The target was the single-stranded DNA-binding protein from Clostridium.

Target sequence: MNKVDLIGRVATKIEVKESKNNKKYIRFRIAVNSFNGREETTTFLSVITWSKSTVDFLEKFVNIGDLVSVSGEIVESRYESESGEVRYYTNIQTSNINLLNKAKEKEIS

Starting minibinder: SKRELKKILKKIKRLARKYKKTKDKGKRKRILKKIKRLNKEWLKISGKKYFFNLLNYMIKYFSSDELEYLIEPFVNQ

Computed backbone of the complex, before any changes:
């Protein structure tokens, strides 16, 4: 079983990116409140989505500070630089993000 | 300690309210720099402890671009 369910606030800007294979994706950080056995702490986790509908939703409706739910799985992502350097990163891969609350009803003007 | 963090939060609250009333771009930029310094002090004292409380406060007062600037010390490793 590989399942992750999170609630947290978006901590980086939502930007659509394109892979070398011309596939659109979004990768962003989420701030999650947690308890380390003694006190509250904040964990920043990397979230990635390759789902067209989720990408379109995030781009249109989601900004830094918004409260979201994320349902997905933990994956290892491989990135290769132009110089050929390969790095591995842990991401939460998802196609199920819900907007729970906007940061505020702010941009009134 | 938690008491120190409460003092920092009180200072941030005062500056956020001042920021809302300030229209001059130069003064607004200086206020944001002061808040970011307080956020860095928070990070130095307690790391990411109780940061979610600070974030919940800041989202009420700042735009997405301002939040990105203010929380950057916590998001970068």
């Amino acid at each position: 079983m590989n399942k992750v369910d999170l609630i947290g606030r978006v901590a980086t800007k939502i930007e659509v990116k394109e892979s070398k294979n011309n596939k659109k994706y979004i990768r962003f950080r989420i701030a999650v409140n947690s308890f380390n056995g003694r006190e509250e702490t904040t964990t920043f986790l990397s979230v990635i989505t390759w789902s067209k509908s989720t990408v379109d939703f995030l781009e249109k409706f989601v900004n830094i500070g918004d409260l979201v739910s994320v349902s997905g799985e933990i994956v290892e992502s491989r990135y290769e630089s132009e110089s050929g350097e390969v790095r591995y990163y842990t991401n939460i891969q998802t196609s199920n993000i819900n907007l729970l609350n906007k940061a505020k009803e702010k941009e009134i003007s | 300690s938690k008491r120190e963090l409460k003092k920092i939060l009180k200072k941030i609250k005062r500056l956020a309210r001042k920021y809302k009333k300030t229209k001059d771009k130069g003064k607004r930029k200086r206020i944001l720099k002061k808040i970011k310094r307080l956020n860095k002090e928070w990070l130095k004292i307690s790391g990411k402890k109780y940061f979610f409380n600070l974030l919940n406060y800041m989202i009420k007062y700042f735009s997405s671009d301002e939040l990105e600037y203010l929380i950057e010390p916590f998001v970068n490793q």

All structures and binding effects here are model predictions, so experiments might show something different.

The first mutant changed the binder's Phe52 to Met and Asn53 to Arg, and the predicted effect was positive. Met52 kept the phenylalanine's contacts with the target's Arg9, Ala31, Val32, Asn33 and Thr42. Asn53 had only grazed the target's Glu40, whereas the longer, positively charged arginine formed a salt bridge with it. That pairing plausibly helped, though this mutant could not separate the two replacements. It became the reference, the design on which subsequent mutants were built and judged.

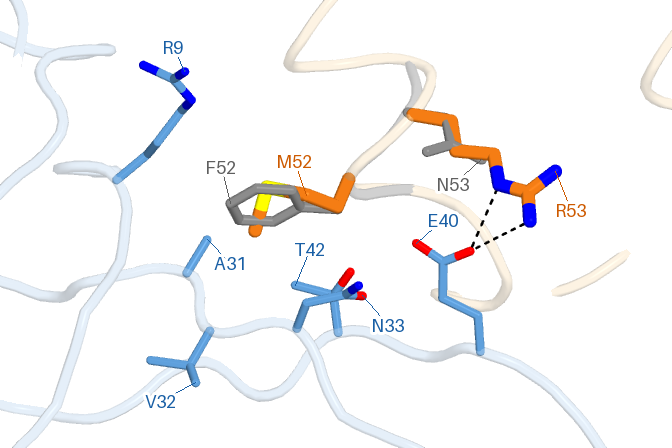
Phe52 to Met and Asn53 to Arg beside the target's Arg9, Asn33, Glu40 and Thr42, with old side chains in gray, new ones in orange and target residues in blue. These views use one predicted model apiece and draw its polar contacts as dashes; some don't hold up in repeat predictions, and the text doesn't count them.

Changing Lys49 to Glu and Lys60 to Glu had an essentially neutral predicted effect. In the binder's loop, residue 49 lost its salt bridge to the target's Glu39 but still lay against it, while neighboring Tyr50 gained a hydrogen bond there, perhaps compensating. Residue 60 hardly reached the target with either charge. Neither replacement was kept.

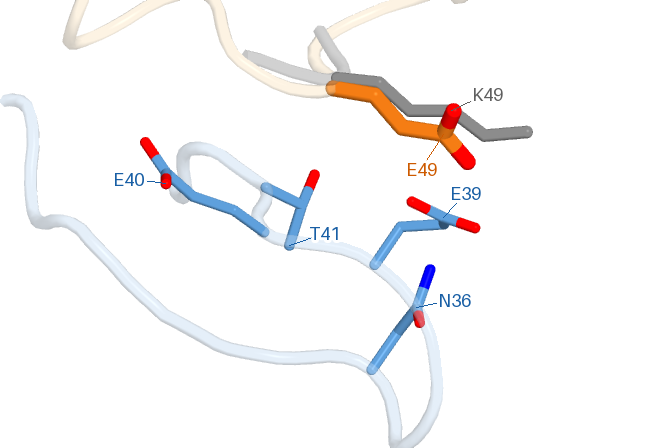
Lys49 to Glu near the target's Asn36, Glu39, Glu40 and Thr41.

For Lys48 to Asn, the predicted effect was positive. This binder loop residue already shared a backbone hydrogen bond with the target's Thr42 and rested against Thr42 and Phe44. Asparagine preserved those contacts and added a side-chain hydrogen bond to the Thr42 backbone. A short amide is well suited to the exposed backbone of a strand, which probably explains the gain. This mutant became the reference.

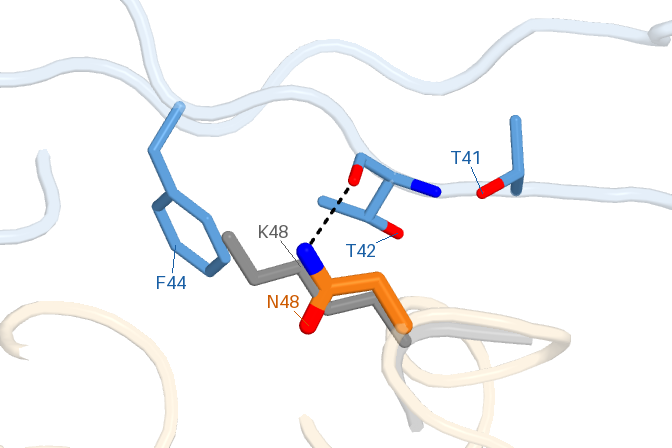
Lys48 to Asn alongside the target's Thr41, Thr42 and Phe44.

Lys20 to Asn together with Ile59 to Thr gave a positive predicted effect. In the binder's first helix, residue 20 went from having no consistent contact to hydrogen bonding with the target's Lys104. In the third helix, Thr59 retained isoleucine's packing on the target's Arg9 and Ala103, added Gly65, and made a backbone hydrogen bond with Lys104. The binder's Tyr61 and Ser63 also engaged this tail of the target. A smaller residue 59 may have let the tail settle closer, but the credit could not be divided. Both replacements were carried forward.

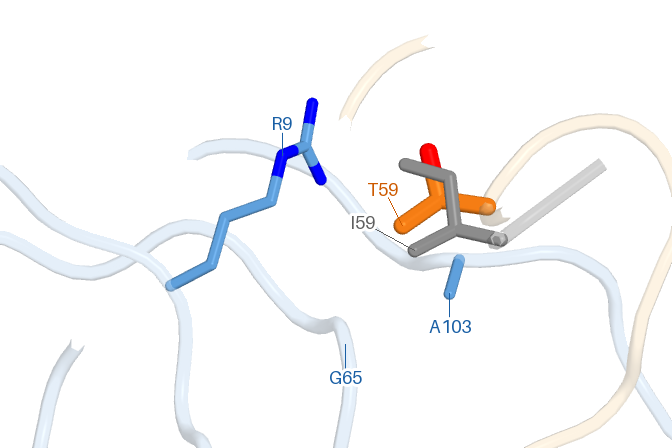
Ile59 to Thr among the target's Arg9, Gly65 and Ala103.

Reverting Met52 to Phe left predicted binding about the same. Both side chains covered the target's Arg9, Ala31, Val32 and Asn33, and the backbone hydrogen bond to Thr42 persisted. The patch appeared to accept either hydrophobic shape, suggesting that Arg53 had supplied the first mutant's gain. The reference kept Met52.

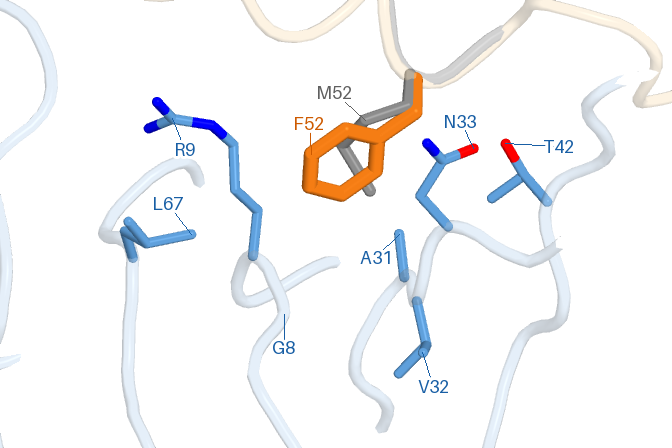
Met52 to Phe against the target's Arg9, Ala31, Val32, Asn33 and Thr42.

With Thr59 to Leu and Asp65 to Pro, the predicted effect was strongly negative. Leu59 lost contact with the target's Ala103 and the backbone bond to Lys104. In the binder's fourth helix, Asp65 had formed a salt bridge with the target's Lys106 in the reference, and proline made no lasting contact. Both changes loosened the hold on the tail, so either could have been responsible. The mutant was discarded.

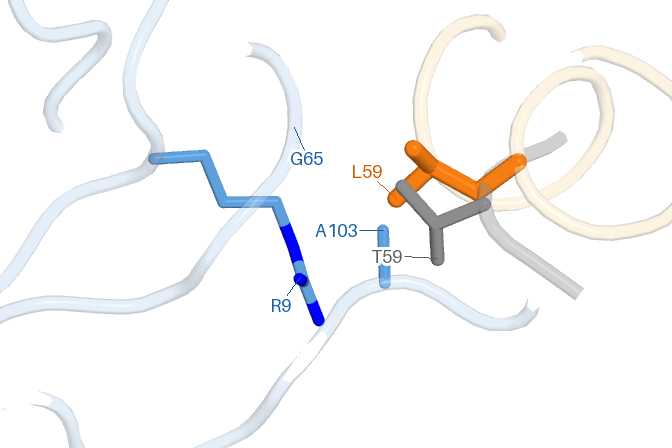
Thr59 to Leu near the target's Arg9, Gly65 and Ala103.

The pairing of Leu55 to Lys with Asp65 to Glu also had a strongly negative predicted effect. The binder could no longer be placed on the target with confidence, leaving no new contacts to interpret. Leu55, in the third helix, had lain against the target's Arg9, where a lysine would bring two positive charges together. That seemed a likelier cause than lengthening the acid that faced the target's Lys106. The reference stood.

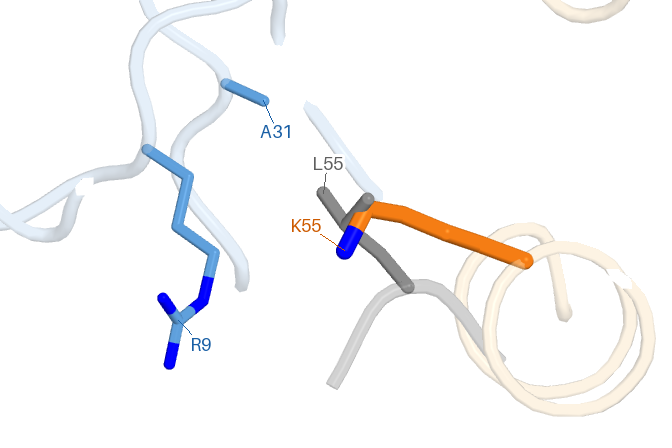
Leu55 to Lys beside the target's Arg9 and Ala31.

Next came Asp65 to Asn and Glu68 to Val, whose predicted effect was negative by a wide margin. Asn65 merely brushed the target's Lys106, and Val68 touched the target's Lys13 and Ile64 but could not reproduce glutamate's salt bridge with Lys13. The fourth helix had lost two negative charges facing lysines, a reasonable explanation for the decline. Neither replacement was retained.

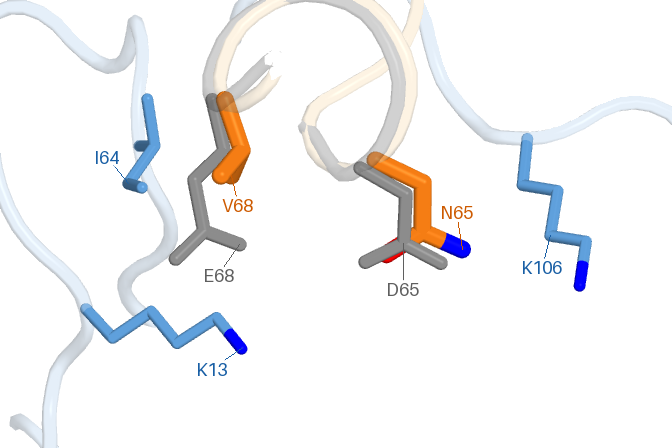
Asp65 to Asn and Glu68 to Val facing the target's Lys13, Ile64 and Lys106.

A mutant carrying Asn56 to Trp and Val75 to Trp showed a large negative predicted effect. Residue 56, in the third helix, gave up its hydrogen bond to the target's Arg9. Near the binder's end, Trp75 reached the target's Thr12, Arg29 and Phe44, but lost valine's packing on Ala11 and its backbone bond to Arg29. Hydrogen bonds from the binder's Asn20, Asn48 and Met52 disappeared too, suggesting that the added bulk had shifted the fit. The reference was unchanged.

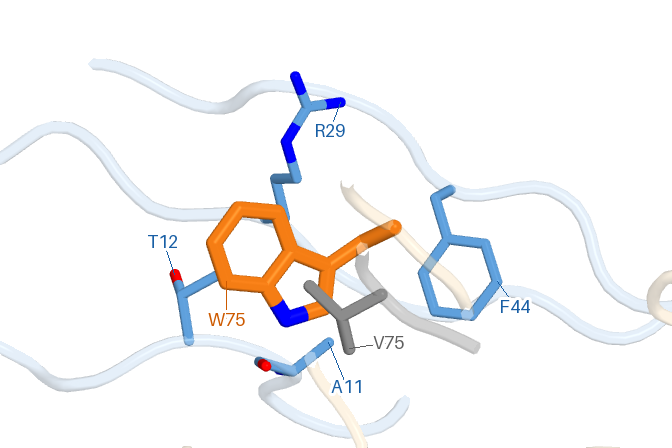
Val75 to Trp near the target's Ala11, Thr12, Arg29 and Phe44.

The predicted effect of Lys60 to Arg with Ile71 to Val was negative. Residue 60 remained at the fringe, scarcely meeting the target's Lys104. In the fourth helix, Ile71 had sat against the target's Ala11, which the shorter valine hardly reached, and the binder's Ser64 lost its hold on the target's Ile64. Poorer hydrophobic packing was the likelier cause, and the pair was dropped.

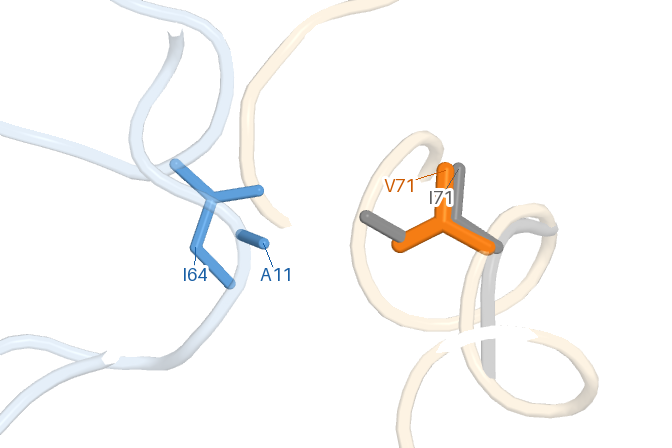
Ile71 to Val beside the target's Ala11 and Ile64.

When Lys49 to Tyr accompanied Thr59 to Met, the predicted effect was sharply negative. Tyr49 touched the target's Glu39 and Thr41 without a salt bridge, although losing that bridge had been tolerated earlier. Met59 kept threonine's packing partners, but both its backbone bond and Asn20's bond to the target's Lys104 vanished. The same had happened in the Leu59 mutant, hinting that larger residues here disturb the target's tail. Neither replacement was kept.

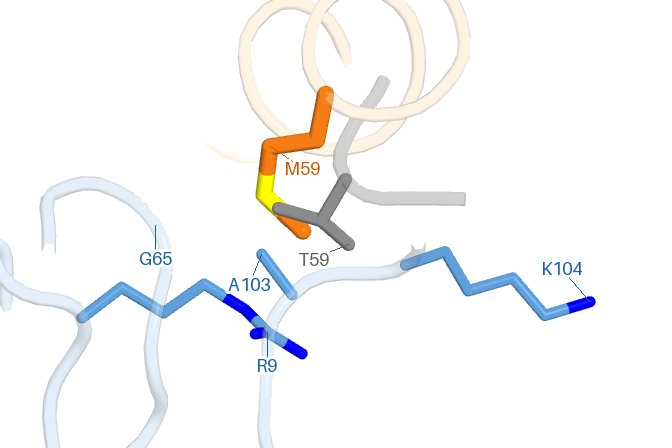
Thr59 to Met among the target's Arg9, Gly65, Ala103 and Lys104.

On its own, Phe62 to Pro produced a strongly negative predicted effect. No reliable placement of the binder emerged, even though Phe62 had only skimmed the target's Lys104. Direct contacts therefore explained little. Proline may have distorted the loop between the third and fourth helices, or removed aromatic packing that supported the binder's fold. Phe62 stayed.

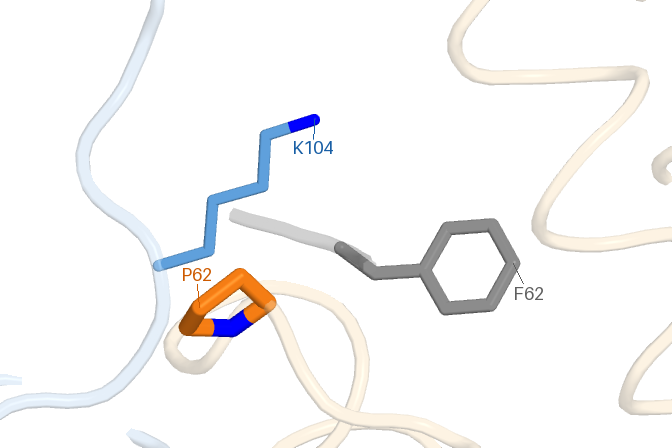
Phe62 to Pro, laid onto the reference's pose, near the target's Lys104.

For Leu67 to Met in the binder's fourth helix, the predicted effect was negative. Leucine had nestled against the target's Ile64, whereas methionine made only a glancing contact, and the binder's Ser64 stopped packing there as well. The branched side chain apparently fitted this spot better than a flexible, unbranched one. The reference kept leucine.

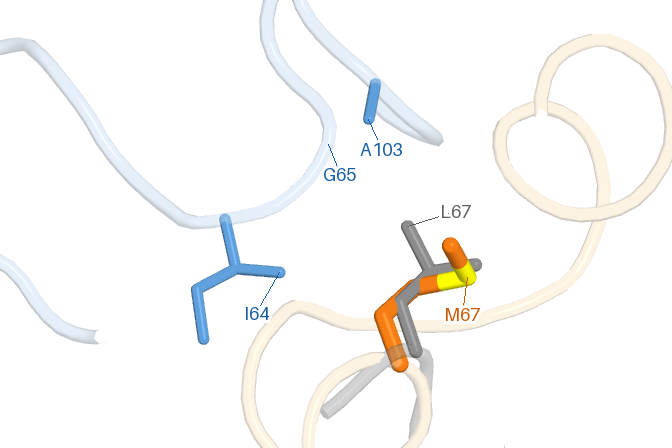
The binder's Leu67 to Met beside the target's Ile64, Gly65 and Ala103.

Phe51 to Leu was roughly neutral in its predicted effect. At the start of the third helix, leucine covered the target's Thr42 and Phe44 as phenylalanine had, although the binder's Leu55 and Ser64 lost some contact elsewhere. Hydrophobic coverage seemed sufficient without an aromatic ring. With nothing gained, the reference remained.

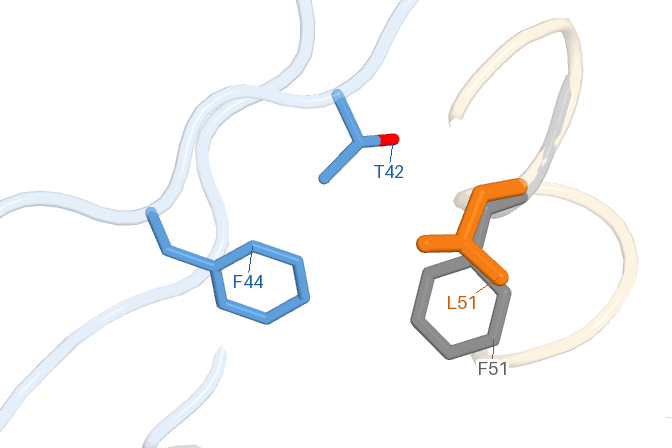
Phe51 to Leu against the target's Thr42 and Phe44.

Combining Asn56 to Asp with Ser64 to Gln had a heavily negative predicted effect. The local contacts did not explain it: Asp56 turned a hydrogen bond with the target's Arg9 into a salt bridge, and Gln64 kept serine's contacts with the target's Asn63 and Ile64. Elsewhere, the binder's Asn20, Asn48 and Met52 lost hydrogen bonds, and its Arg28 came close to the target's like-charged Lys106. A wider shift may have outweighed the new bridge. The mutant was set aside.

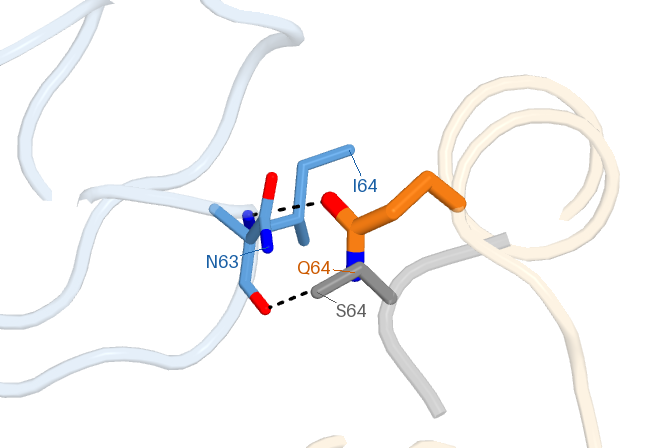
Ser64 to Gln next to the target's Asn63 and Ile64.

Met52 to Trp with Asp65 to Glu made no appreciable difference to predicted binding. Trp52 left the target's Val32 but reached its Gly8 and Leu67, again showing a tolerant patch. Glu65 preserved the salt bridge with the target's Lys106, strengthening the suspicion that Lys55 had caused the earlier loss of a dependable pose. Neither replacement was adopted.

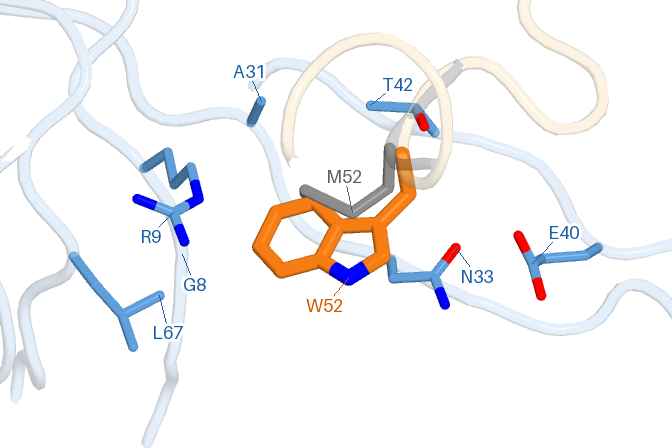
Met52 to Trp near the target's Gly8, Arg9, Ala31, Asn33 and Leu67.

The predicted effect was negative for Asn56 to Tyr together with Ser63 to Tyr. Tyr56 lost the hydrogen bond to the target's Arg9, while Tyr63, in the binder's connecting loop, leaned on the target's Lys106 as serine had. The binder's Thr59 also lost contact with Arg9. Every mutant that replaced Asn56 had fared worse, consistent with a preference for a small neutral amide, though each carried a second change. This pair was not kept.

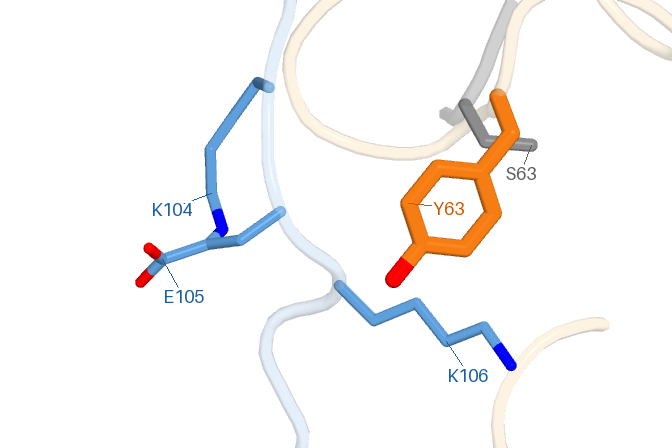
Ser63 to Tyr beside the target's Lys104, Glu105 and Lys106.

The best design overall combined Lys20 to Asn, Lys48 to Asn, Phe52 to Met, Asn53 to Arg and Ile59 to Thr. Its predicted binding was far better than the starting design's, and its interface was modelled with confidence.

Final sequence: SKRELKKILKKIKRLARKYNKTKDKGKRKRILKKIKRLNKEWLKISGNKYFMRLLNYMTKYFSSDELEYLIEPFVNQ

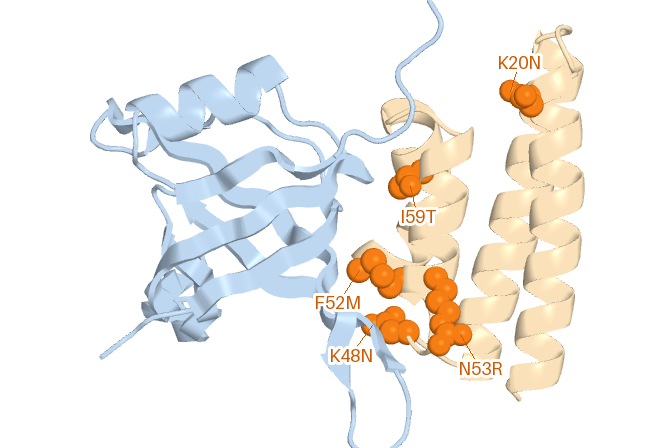
The final complex, with the target in pale blue, the binder in pale orange and side chains that differ from the start as orange spheres.

Against this target, the predictions favor a hydrophobic center with well-matched polar contacts around it. Binder positions 51 and 52 accept several hydrophobic shapes over the target's Phe44 and Ala31, whereas Leu67 and Ile71 appear to need a closer fit to the target's Ile64 and Ala11. Along the target's Glu40 to Thr42, the favored arrangement is backbone hydrogen bonding supported by the binder's Asn48 and Arg53. Around the target's Arg9 and Lys104, it is Leu55, a neutral Asn56, a small Thr59 and Asn20, with acids at binder positions 65 and 68 facing the target's Lys106 and Lys13.

The predictions disfavor proline at binder position 62. Less certainly, because these changes came in pairs, they also argue against positive charge at 55, extra bulk at 56, 59 or 75, and neutralizing the fourth helix's two lysine-facing acids.